Researcher: The target is the HTH-type transcriptional regulator Xre from Streptococcus, or possibly one domain of it: MFLLLFLSRLFHKSVDYLLGVDVANNIFTERLVELRKKNDLTQQELADKIGINRGAYSNWENGKREPSFSKLIELSKLLNTTPNYLLGISDA

The starting binder is an antibody Fv: VH: QVQLVQSGSELKKPGASVRISCKASGYTFTDYLMNWVRQAPGQGLEWMGWISAGTGKPTYAQAFTGRFVFSLDTSVNTAYLQINSLEAGDTAVYYCARTDKHDDNVLAYWGQGTLVTVSS VL: QSALTQPPSASGSPGQSVTISCTGTSSDIRDDNFVSWYQQHPGSAPKLIIYEDSKRASGVPDRFSGSKSGNTASLTVSGLQAEDEADYYCSSGGRGGTDVFGGGTKLTVL

Folding the sequences together gives this model.
Amino acid sequence: MFLLLFLSRLFHKSVDYLLGVDVANNIFTERLVELRKKNDLTQQELADKIGINRGAYSNWENGKREPSFSKLIELSKLLNTTPNYLLGISDA
Amino acid sequence: QVQLVQSGSELKKPGASVRISCKASGYTFTDYLMNWVRQAPGQGLEWMGWISAGTGKPTYAQAFTGRFVFSLDTSVNTAYLQINSLEAGDTAVYYCARTDKHDDNVLAYWGQGTLVTVSS
Amino acid sequence: QSALTQPPSASGSPGQSVTISCTGTSSDIRDDNFVSWYQQHPGSAPKLIIYEDSKRASGVPDRFSGSKSGNTASLTVSGLQAEDEADYYCSSGGRGGTDVFGGGTKLTVL
């Protein structure tokens, strides 16, 4: 705890950040790409299935924007996975 | 009718700071990312990073993670670039650029540029 | 650093076609990443001309076209005109919300 608080102040980052909130975001983008390709889908095909513009979808894969909770649930169903796997909370 | 109007040119000495403004009009400011791009004299475009006008969260290219600070004032639809501890190598034109409606990798609208000259 | 590589210059005579290449690594340019193209005349800000690999921005003549194959994007300017003399930059997305510009190509109309 004290070491995390010290690092938080030294790097100007929140404790949540140091505990892996940004790591979870990086995992999300990597697992999203992995699962889309595993399901043999292009970005356009997956965007069409979830009802958004391809450019808007690509923002999720590139880490520019995040999906809503409802879109995260839709992605999980379409890709035969769980929100926990996409967010890096579980390994399966 | 999207417009990005930047502040005027600056002449500064090494070690000083400068703040460039980029005032946006013609759209909902908080819906978009604002990018900053540098162009040194006679050189190419260099992506510095962006700030989300909706969240206030900046993202910096690796080379710009130190002396460069992105900020906002949403009450006046304005983005700012602050450069601290100016060096001669900071002499450049600095552009703000707004993303496309859908694709944040696409810089659809550009400010006119602000020349910063750092000279002894 | 993941750089997009462009030829430093290209040239053509009026009425001809010129193709400018933009080559990256597999993480910079592939079917997952969009490529955009920007035109910059001397003393002016850049202007978007191509986005999503091949779509023309509003008001851009159809003699400008974009394509992508493998790790290489291409901008083709057909029916070359004097006003096409400018610098041209490609750009692509990177990991973690980052992006990159190519080094630029000076197009000269002979």

What is the site like?

Modeller: It is polar and rich in positive charge. Target helices supply residues such as Glu30, Arg36, Lys37, Gln43, Arg54 and Asn59, while loops supply Asn53, Gly63, Lys64 and Arg65. Numbering runs sequentially along each chain, without an antibody numbering scheme. Every structure here is modelled, and every outcome is a prediction from a computed interface, not a measurement.

Researcher: Heavy-chain His102, in CDR-H3, rests against target Asn53 and hydrogen-bonds through its backbone to Asn59. What does histidine 102 to tyrosine do?

Modeller: The variant ranks better and becomes the baseline. Tyr102 keeps those contacts. Elsewhere, light-chain Asp31 gains a salt bridge with target Lys37, and light-chain Arg30 no longer crowds that lysine's charge. The larger ring may seat the antibody more favorably.

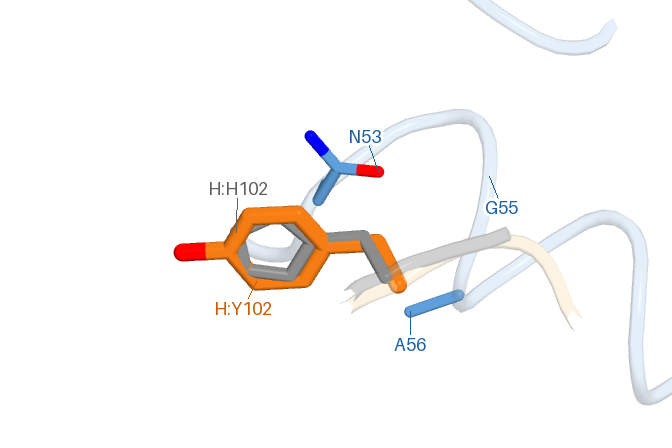
Heavy-chain histidine 102 to tyrosine beside target Asn53, Gly55 and Ala56, with the old side chain gray, the new one orange and target residues blue. Here and below, any dashes link polar atoms that lie close in one sampled model; some don't hold up in repeat predictions, and the text doesn't count them.

Researcher: Light-chain Asp32, in CDR-L1, forms a salt bridge with target Arg36 and meets Gln43 through packing and a backbone hydrogen bond. What about aspartate 32 to serine?

Modeller: That is expected to hurt. Serine preserves the Gln43 contacts but cannot pair with the charge of Arg36, the likely cost. Asp32 stays.

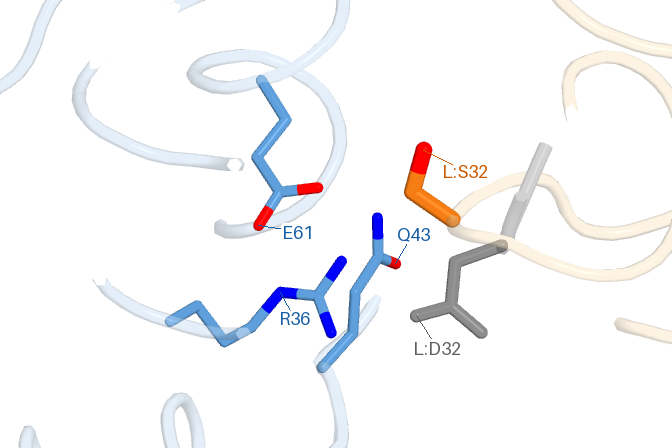
Light-chain aspartate 32 to serine, with target Arg36, Gln43 and Glu61.

Researcher: Suppose heavy-chain tyrosine 102 to histidine, beside target Asn53, comes with light-chain phenylalanine 34 to leucine, where the CDR-L1 ring lies against target Arg54.

Modeller: The pair ranks far worse. Both positions keep their contacts, but Arg54 loses its salt bridges to heavy-chain Asp103 and light-chain Glu52. It picks up a backbone hydrogen bond from light-chain Asp31 and an unfavorable neighbor in light-chain Lys68. Target Lys37 reverts to its starting arrangement. The disruption around Arg54 probably adds to the cost of losing tyrosine.

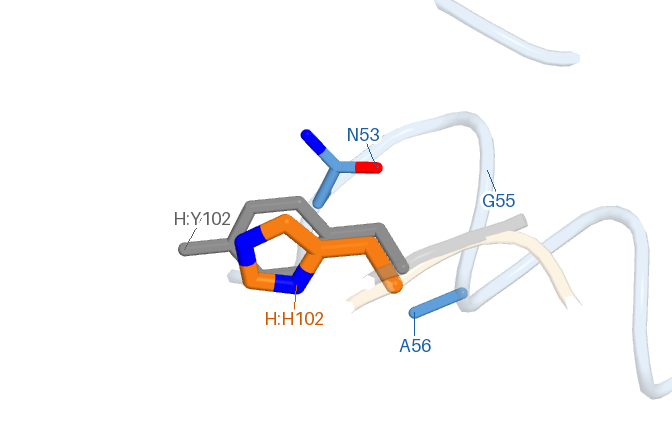
Heavy-chain tyrosine 102 to histidine, with target Asn53, Gly55 and Ala56.

Researcher: And heavy-chain tyrosine 102 to leucine, at that contact with target Asn53 and Asn59?

Modeller: It ranks far below the baseline. Leucine holds the same contacts, and heavy-chain Asn105 now touches target Asn62, but Lys37 again loses light-chain Asp31 and has Arg30 nearby. A branched hydrocarbon may suit this polar surface less than a flat ring does.

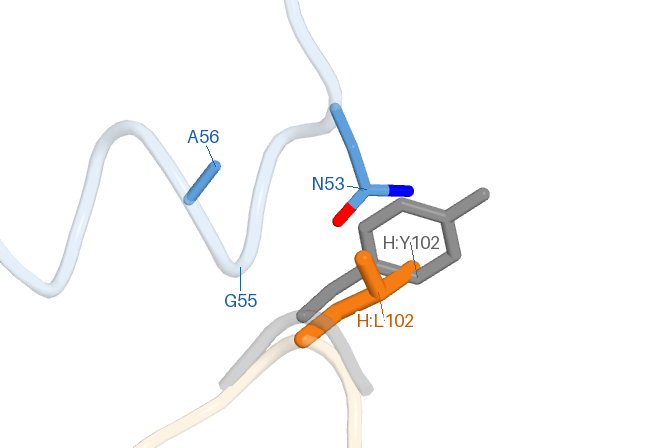
Heavy-chain tyrosine 102 to leucine, with target Asn53, Gly55 and Ala56.

Researcher: Light-chain Arg95, in CDR-L3, only grazes target Glu30 and Asn62. How does arginine 95 to glutamate fare?

Modeller: It is expected to hurt badly, and the model finds no reliable way to place the antibody. Putting a negative charge near Glu30 plausibly creates repulsion, however faint the original contact.

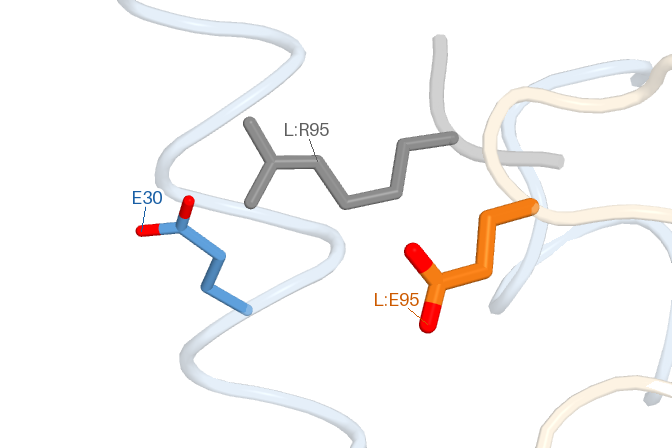
Light-chain arginine 95 to glutamate, with target Glu30.

Researcher: What if the ring against target Asn53 gives way to a positive charge, with heavy-chain tyrosine 102 to lysine?

Modeller: The ranking is far worse, and the complex is too uncertain to read contacts from. A flexible, positive side chain may be a poor substitute on an already basic surface.

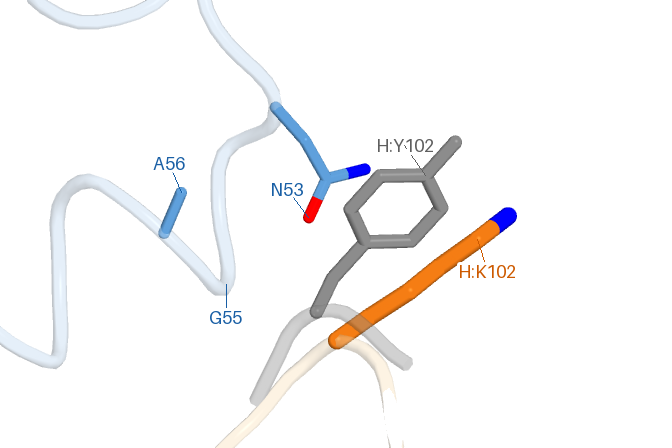
Heavy-chain tyrosine 102 to lysine, with target Asn53, Gly55 and Ala56.

Researcher: Light-chain Gly97, in CDR-L3, shares a backbone-to-backbone hydrogen bond with target Asn62. What happens with glycine 97 to serine plus heavy-chain tyrosine 102 to histidine?

Modeller: Together they rank far worse. His102 retains Asn53 and Asn59 and adds a backbone bond to target Ala56, but Ser97 has no lasting contact. Glycine may permit a backbone shape that serine resists, though the histidine probably shares the blame.

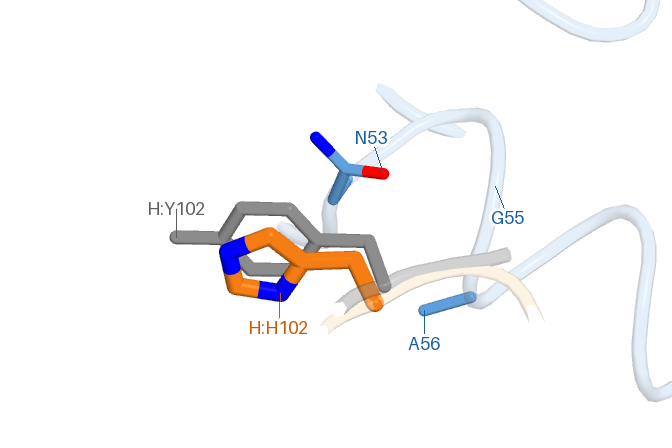
The heavy-chain mutation of this pair, tyrosine 102 to histidine, with target Asn53, Gly55 and Ala56.

Researcher: Does heavy-chain tyrosine 102 to serine, with a hydroxyl but no ring beside target Asn53, change things?

Modeller: It is expected to hurt greatly, and no dependable pose emerges. Serine is probably too small to replace the ring's packing.

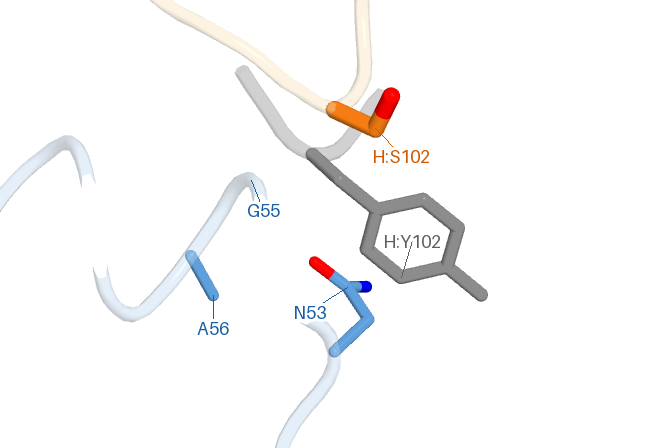
Heavy-chain tyrosine 102 to serine, with target Asn53, Gly55 and Ala56.

Researcher: Heavy-chain Asp104, in CDR-H3, nestles among target Asn59, Lys64 and Arg65, hydrogen-bonding to Asn59 and forming a salt bridge with Arg65. What about aspartate 104 to asparagine?

Modeller: This variant ranks far worse, with its placement unresolved. Asparagine has nearly the same shape but is neutral, which suggests that the negative charge matters beside Lys64 and Arg65.

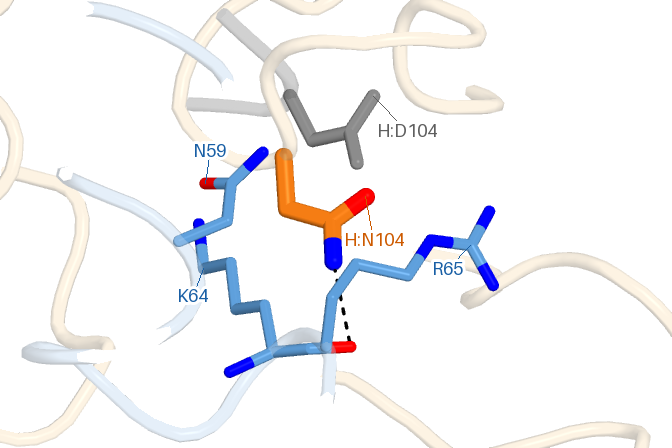
Heavy-chain aspartate 104 to asparagine, with target Asn59, Lys64 and Arg65.

Researcher: How does heavy-chain tyrosine 102 to glutamate do next to target Asn53 and Asn59?

Modeller: It ranks worse, though less severely than lysine. Glutamate keeps the contacts, while light-chain Arg30 returns toward target Lys37. The basic site may tolerate an acid more readily, but the acid gains no salt bridge to offset the missing ring.

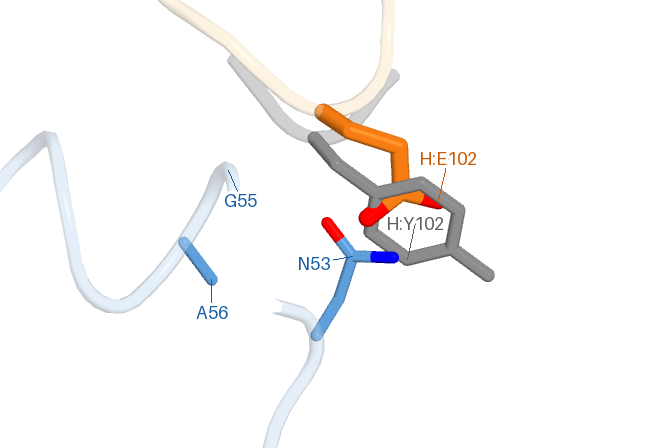
Heavy-chain tyrosine 102 to glutamate, with target Asn53, Gly55 and Ala56.

Researcher: Take heavy-chain tyrosine 102 to valine, by target Asn53, with light-chain aspartate 99 to alanine. That CDR-L3 aspartate forms a salt bridge with target Lys64.

Modeller: The combination ranks far worse and yields no trustworthy complex. It removes both a ring and a charge partner, so the cost cannot be assigned to either.

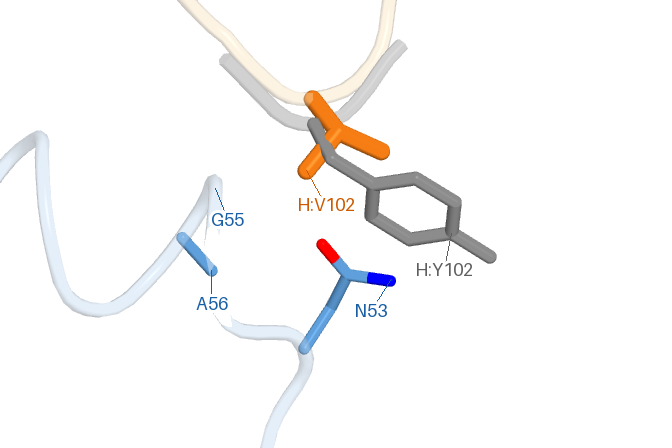
Heavy-chain tyrosine 102 to valine, with target Asn53, Gly55 and Ala56.

Researcher: Light-chain Glu52, in CDR-L2, forms a salt bridge with target Arg54. What does glutamate 52 to aspartate do?

Modeller: It is expected to help, so Asp52 joins Tyr102 in the baseline. The Arg54 bridge survives, while the one between light-chain Asp31 and target Lys37 disappears and so seems dispensable. A shorter acid may hold Arg54 with less flexibility, but the contacts alone do not explain the gain.

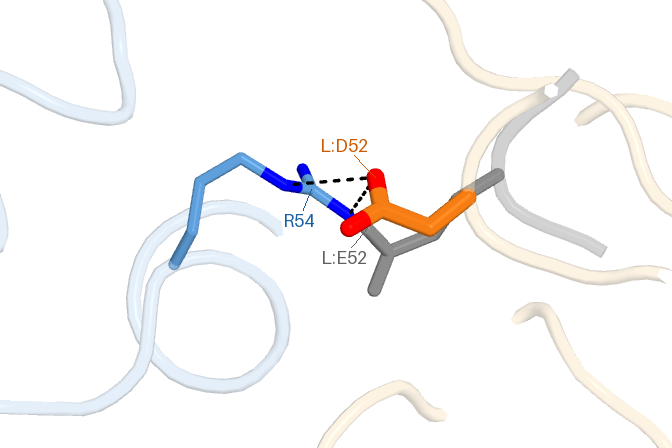
Light-chain glutamate 52 to aspartate, with target Arg54.

Researcher: On that baseline, what about heavy-chain tyrosine 102 to threonine, where the ring still leans on target Asn53?

Modeller: The variant ranks worse. Threonine keeps the backbone bond to Asn59 and trades packing against Asn53 for a hydrogen bond to it. That apparently does not repay the lost ring surface.

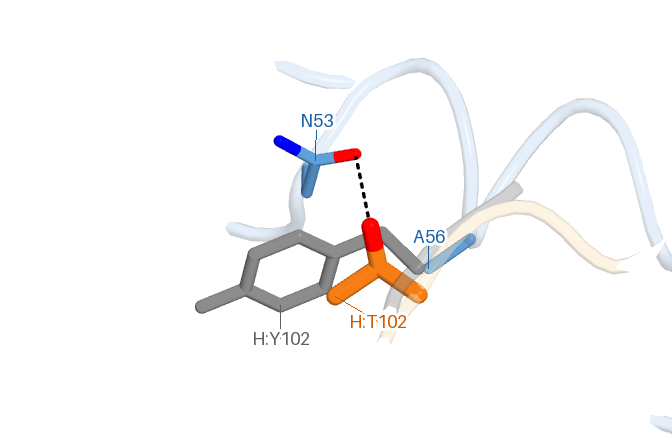
Heavy-chain tyrosine 102 to threonine, with target Asn53 and Ala56.

Researcher: Heavy-chain Asp103, in CDR-H3, and light-chain Asp52 both pair with target Arg54, and Asp103 also touches Gly55. What follows from aspartate 103 to serine with aspartate 52 to tyrosine?

Modeller: They are expected to hurt badly, and the model cannot settle on a pose. Stripping Arg54 of its acidic partners is the likely cause, though neither mutation is isolated.

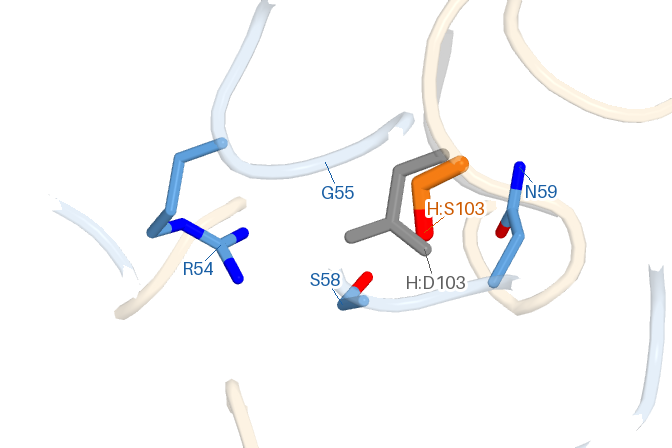
Heavy-chain aspartate 103 to serine, laid onto the baseline's pose, with target Arg54, Gly55, Ser58 and Asn59.

Researcher: Consider heavy-chain proline 58 to leucine, in CDR-H2 without a persistent target contact, together with light-chain phenylalanine 34 to arginine, against target Arg54.

Modeller: This ranks better, and both mutations enter the baseline. Leu58 still makes no stable contact, but neighboring heavy-chain Lys57 swaps a salt bridge with target Asp22 for a hydrogen bond to the backbone of Gly63. Arg34 lies against Arg54 despite their matching charges. Arginines can stack when nearby acids offset the repulsion, and removing proline may let the loop adjust, but neither mutation can be credited alone.

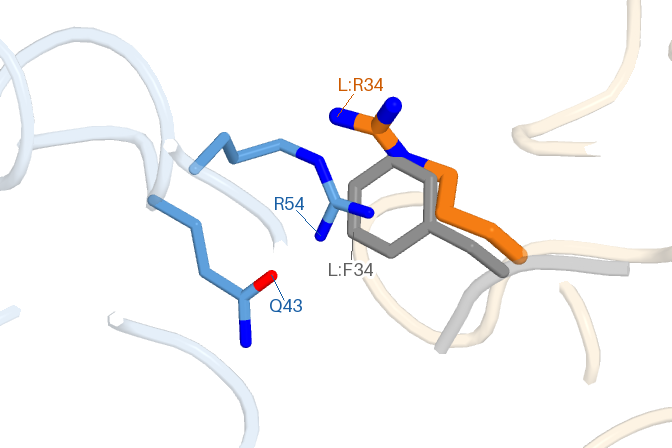
Light-chain phenylalanine 34 to arginine, with target Gln43 and Arg54.

Researcher: Heavy-chain Tyr102 now covers target Ala56 as well as Asn53. What about tyrosine 102 to methionine with light-chain aspartate 52 to serine, at the Arg54 salt bridge?

Modeller: The result ranks far worse. Methionine keeps Asn53, meets Ala56 through a backbone hydrogen bond instead of packing, and loses the bond to Asn59. Ser52 merely brushes Arg54. Losses at both positions probably contribute.

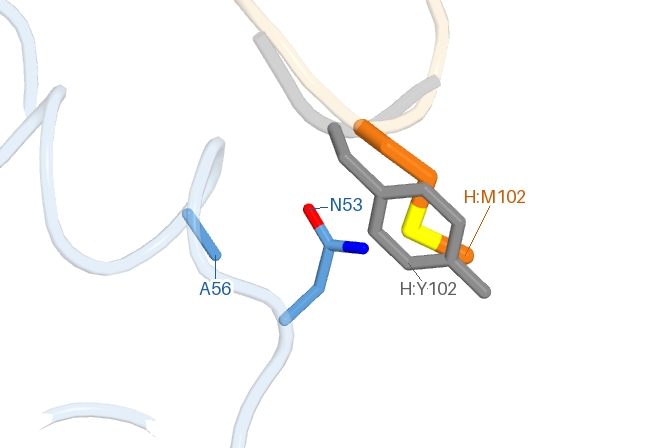
Heavy-chain tyrosine 102 to methionine, with target Asn53 and Ala56.

Researcher: Light-chain Arg34 sits against target Arg54, and light-chain Arg95 now forms a salt bridge with target Glu30. How do arginine 34 to aspartate and arginine 95 to serine fare together?

Modeller: They are expected to hurt, so the baseline stands. Asp34 gains a salt bridge with Arg54 but gives up the packing, and Ser95 falls out of contact. Arg54 may have little use for another acid, or losing Glu30 may outweigh the gain.

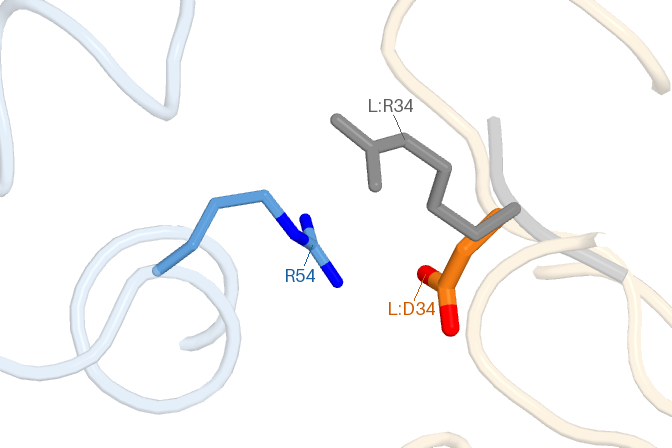
Light-chain arginine 34 to aspartate, with target Arg54.

Researcher: Which design comes out best overall?

Modeller: The one with heavy-chain Leu58 and Tyr102 and light-chain Arg34 and Asp52. It ranks far better than the start, and its predicted interface is confident. Its sequence is: VH: QVQLVQSGSELKKPGASVRISCKASGYTFTDYLMNWVRQAPGQGLEWMGWISAGTGKLTYAQAFTGRFVFSLDTSVNTAYLQINSLEAGDTAVYYCARTDKYDDNVLAYWGQGTLVTVSS VL: QSALTQPPSASGSPGQSVTISCTGTSSDIRDDNRVSWYQQHPGSAPKLIIYDDSKRASGVPDRFSGSKSGNTASLTVSGLQAEDEADYYCSSGGRGGTDVFGGGTKLTVL

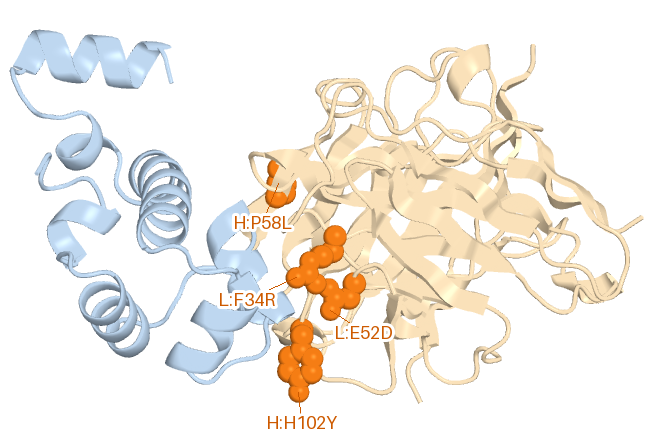
The whole final complex, with the target pale blue, the binder pale orange and side chains that differ from the start as orange spheres.

Researcher: So what does this target want from a binder?

Modeller: The predictions favor acids facing its basic residues: heavy-chain Asp104 for Arg65, light-chain Asp32 for Arg36, and heavy-chain Asp103 with light-chain Asp52 for Arg54. Light-chain Asp99 pairs with target Lys64, which heavy-chain Leu33 and Trp50 flank. The evidence is most direct for Asp104 and Asp32, each neutralized on its own.

They also favor tyrosine at heavy-chain 102, over target Asn53 and Ala56, ahead of every alternative tried. In the light chain they favor arginine at 95 facing target Glu30 and, less certainly, glycine at 97 beside Asn62 and a large, flat-ended side chain at 34 against Arg54.

They argue against neutralizing those acids, replacing the tyrosine ring, or placing an acid opposite Glu30. Nor should a design be judged by charge pairing alone, since the best one is modelled with an arginine resting against another arginine.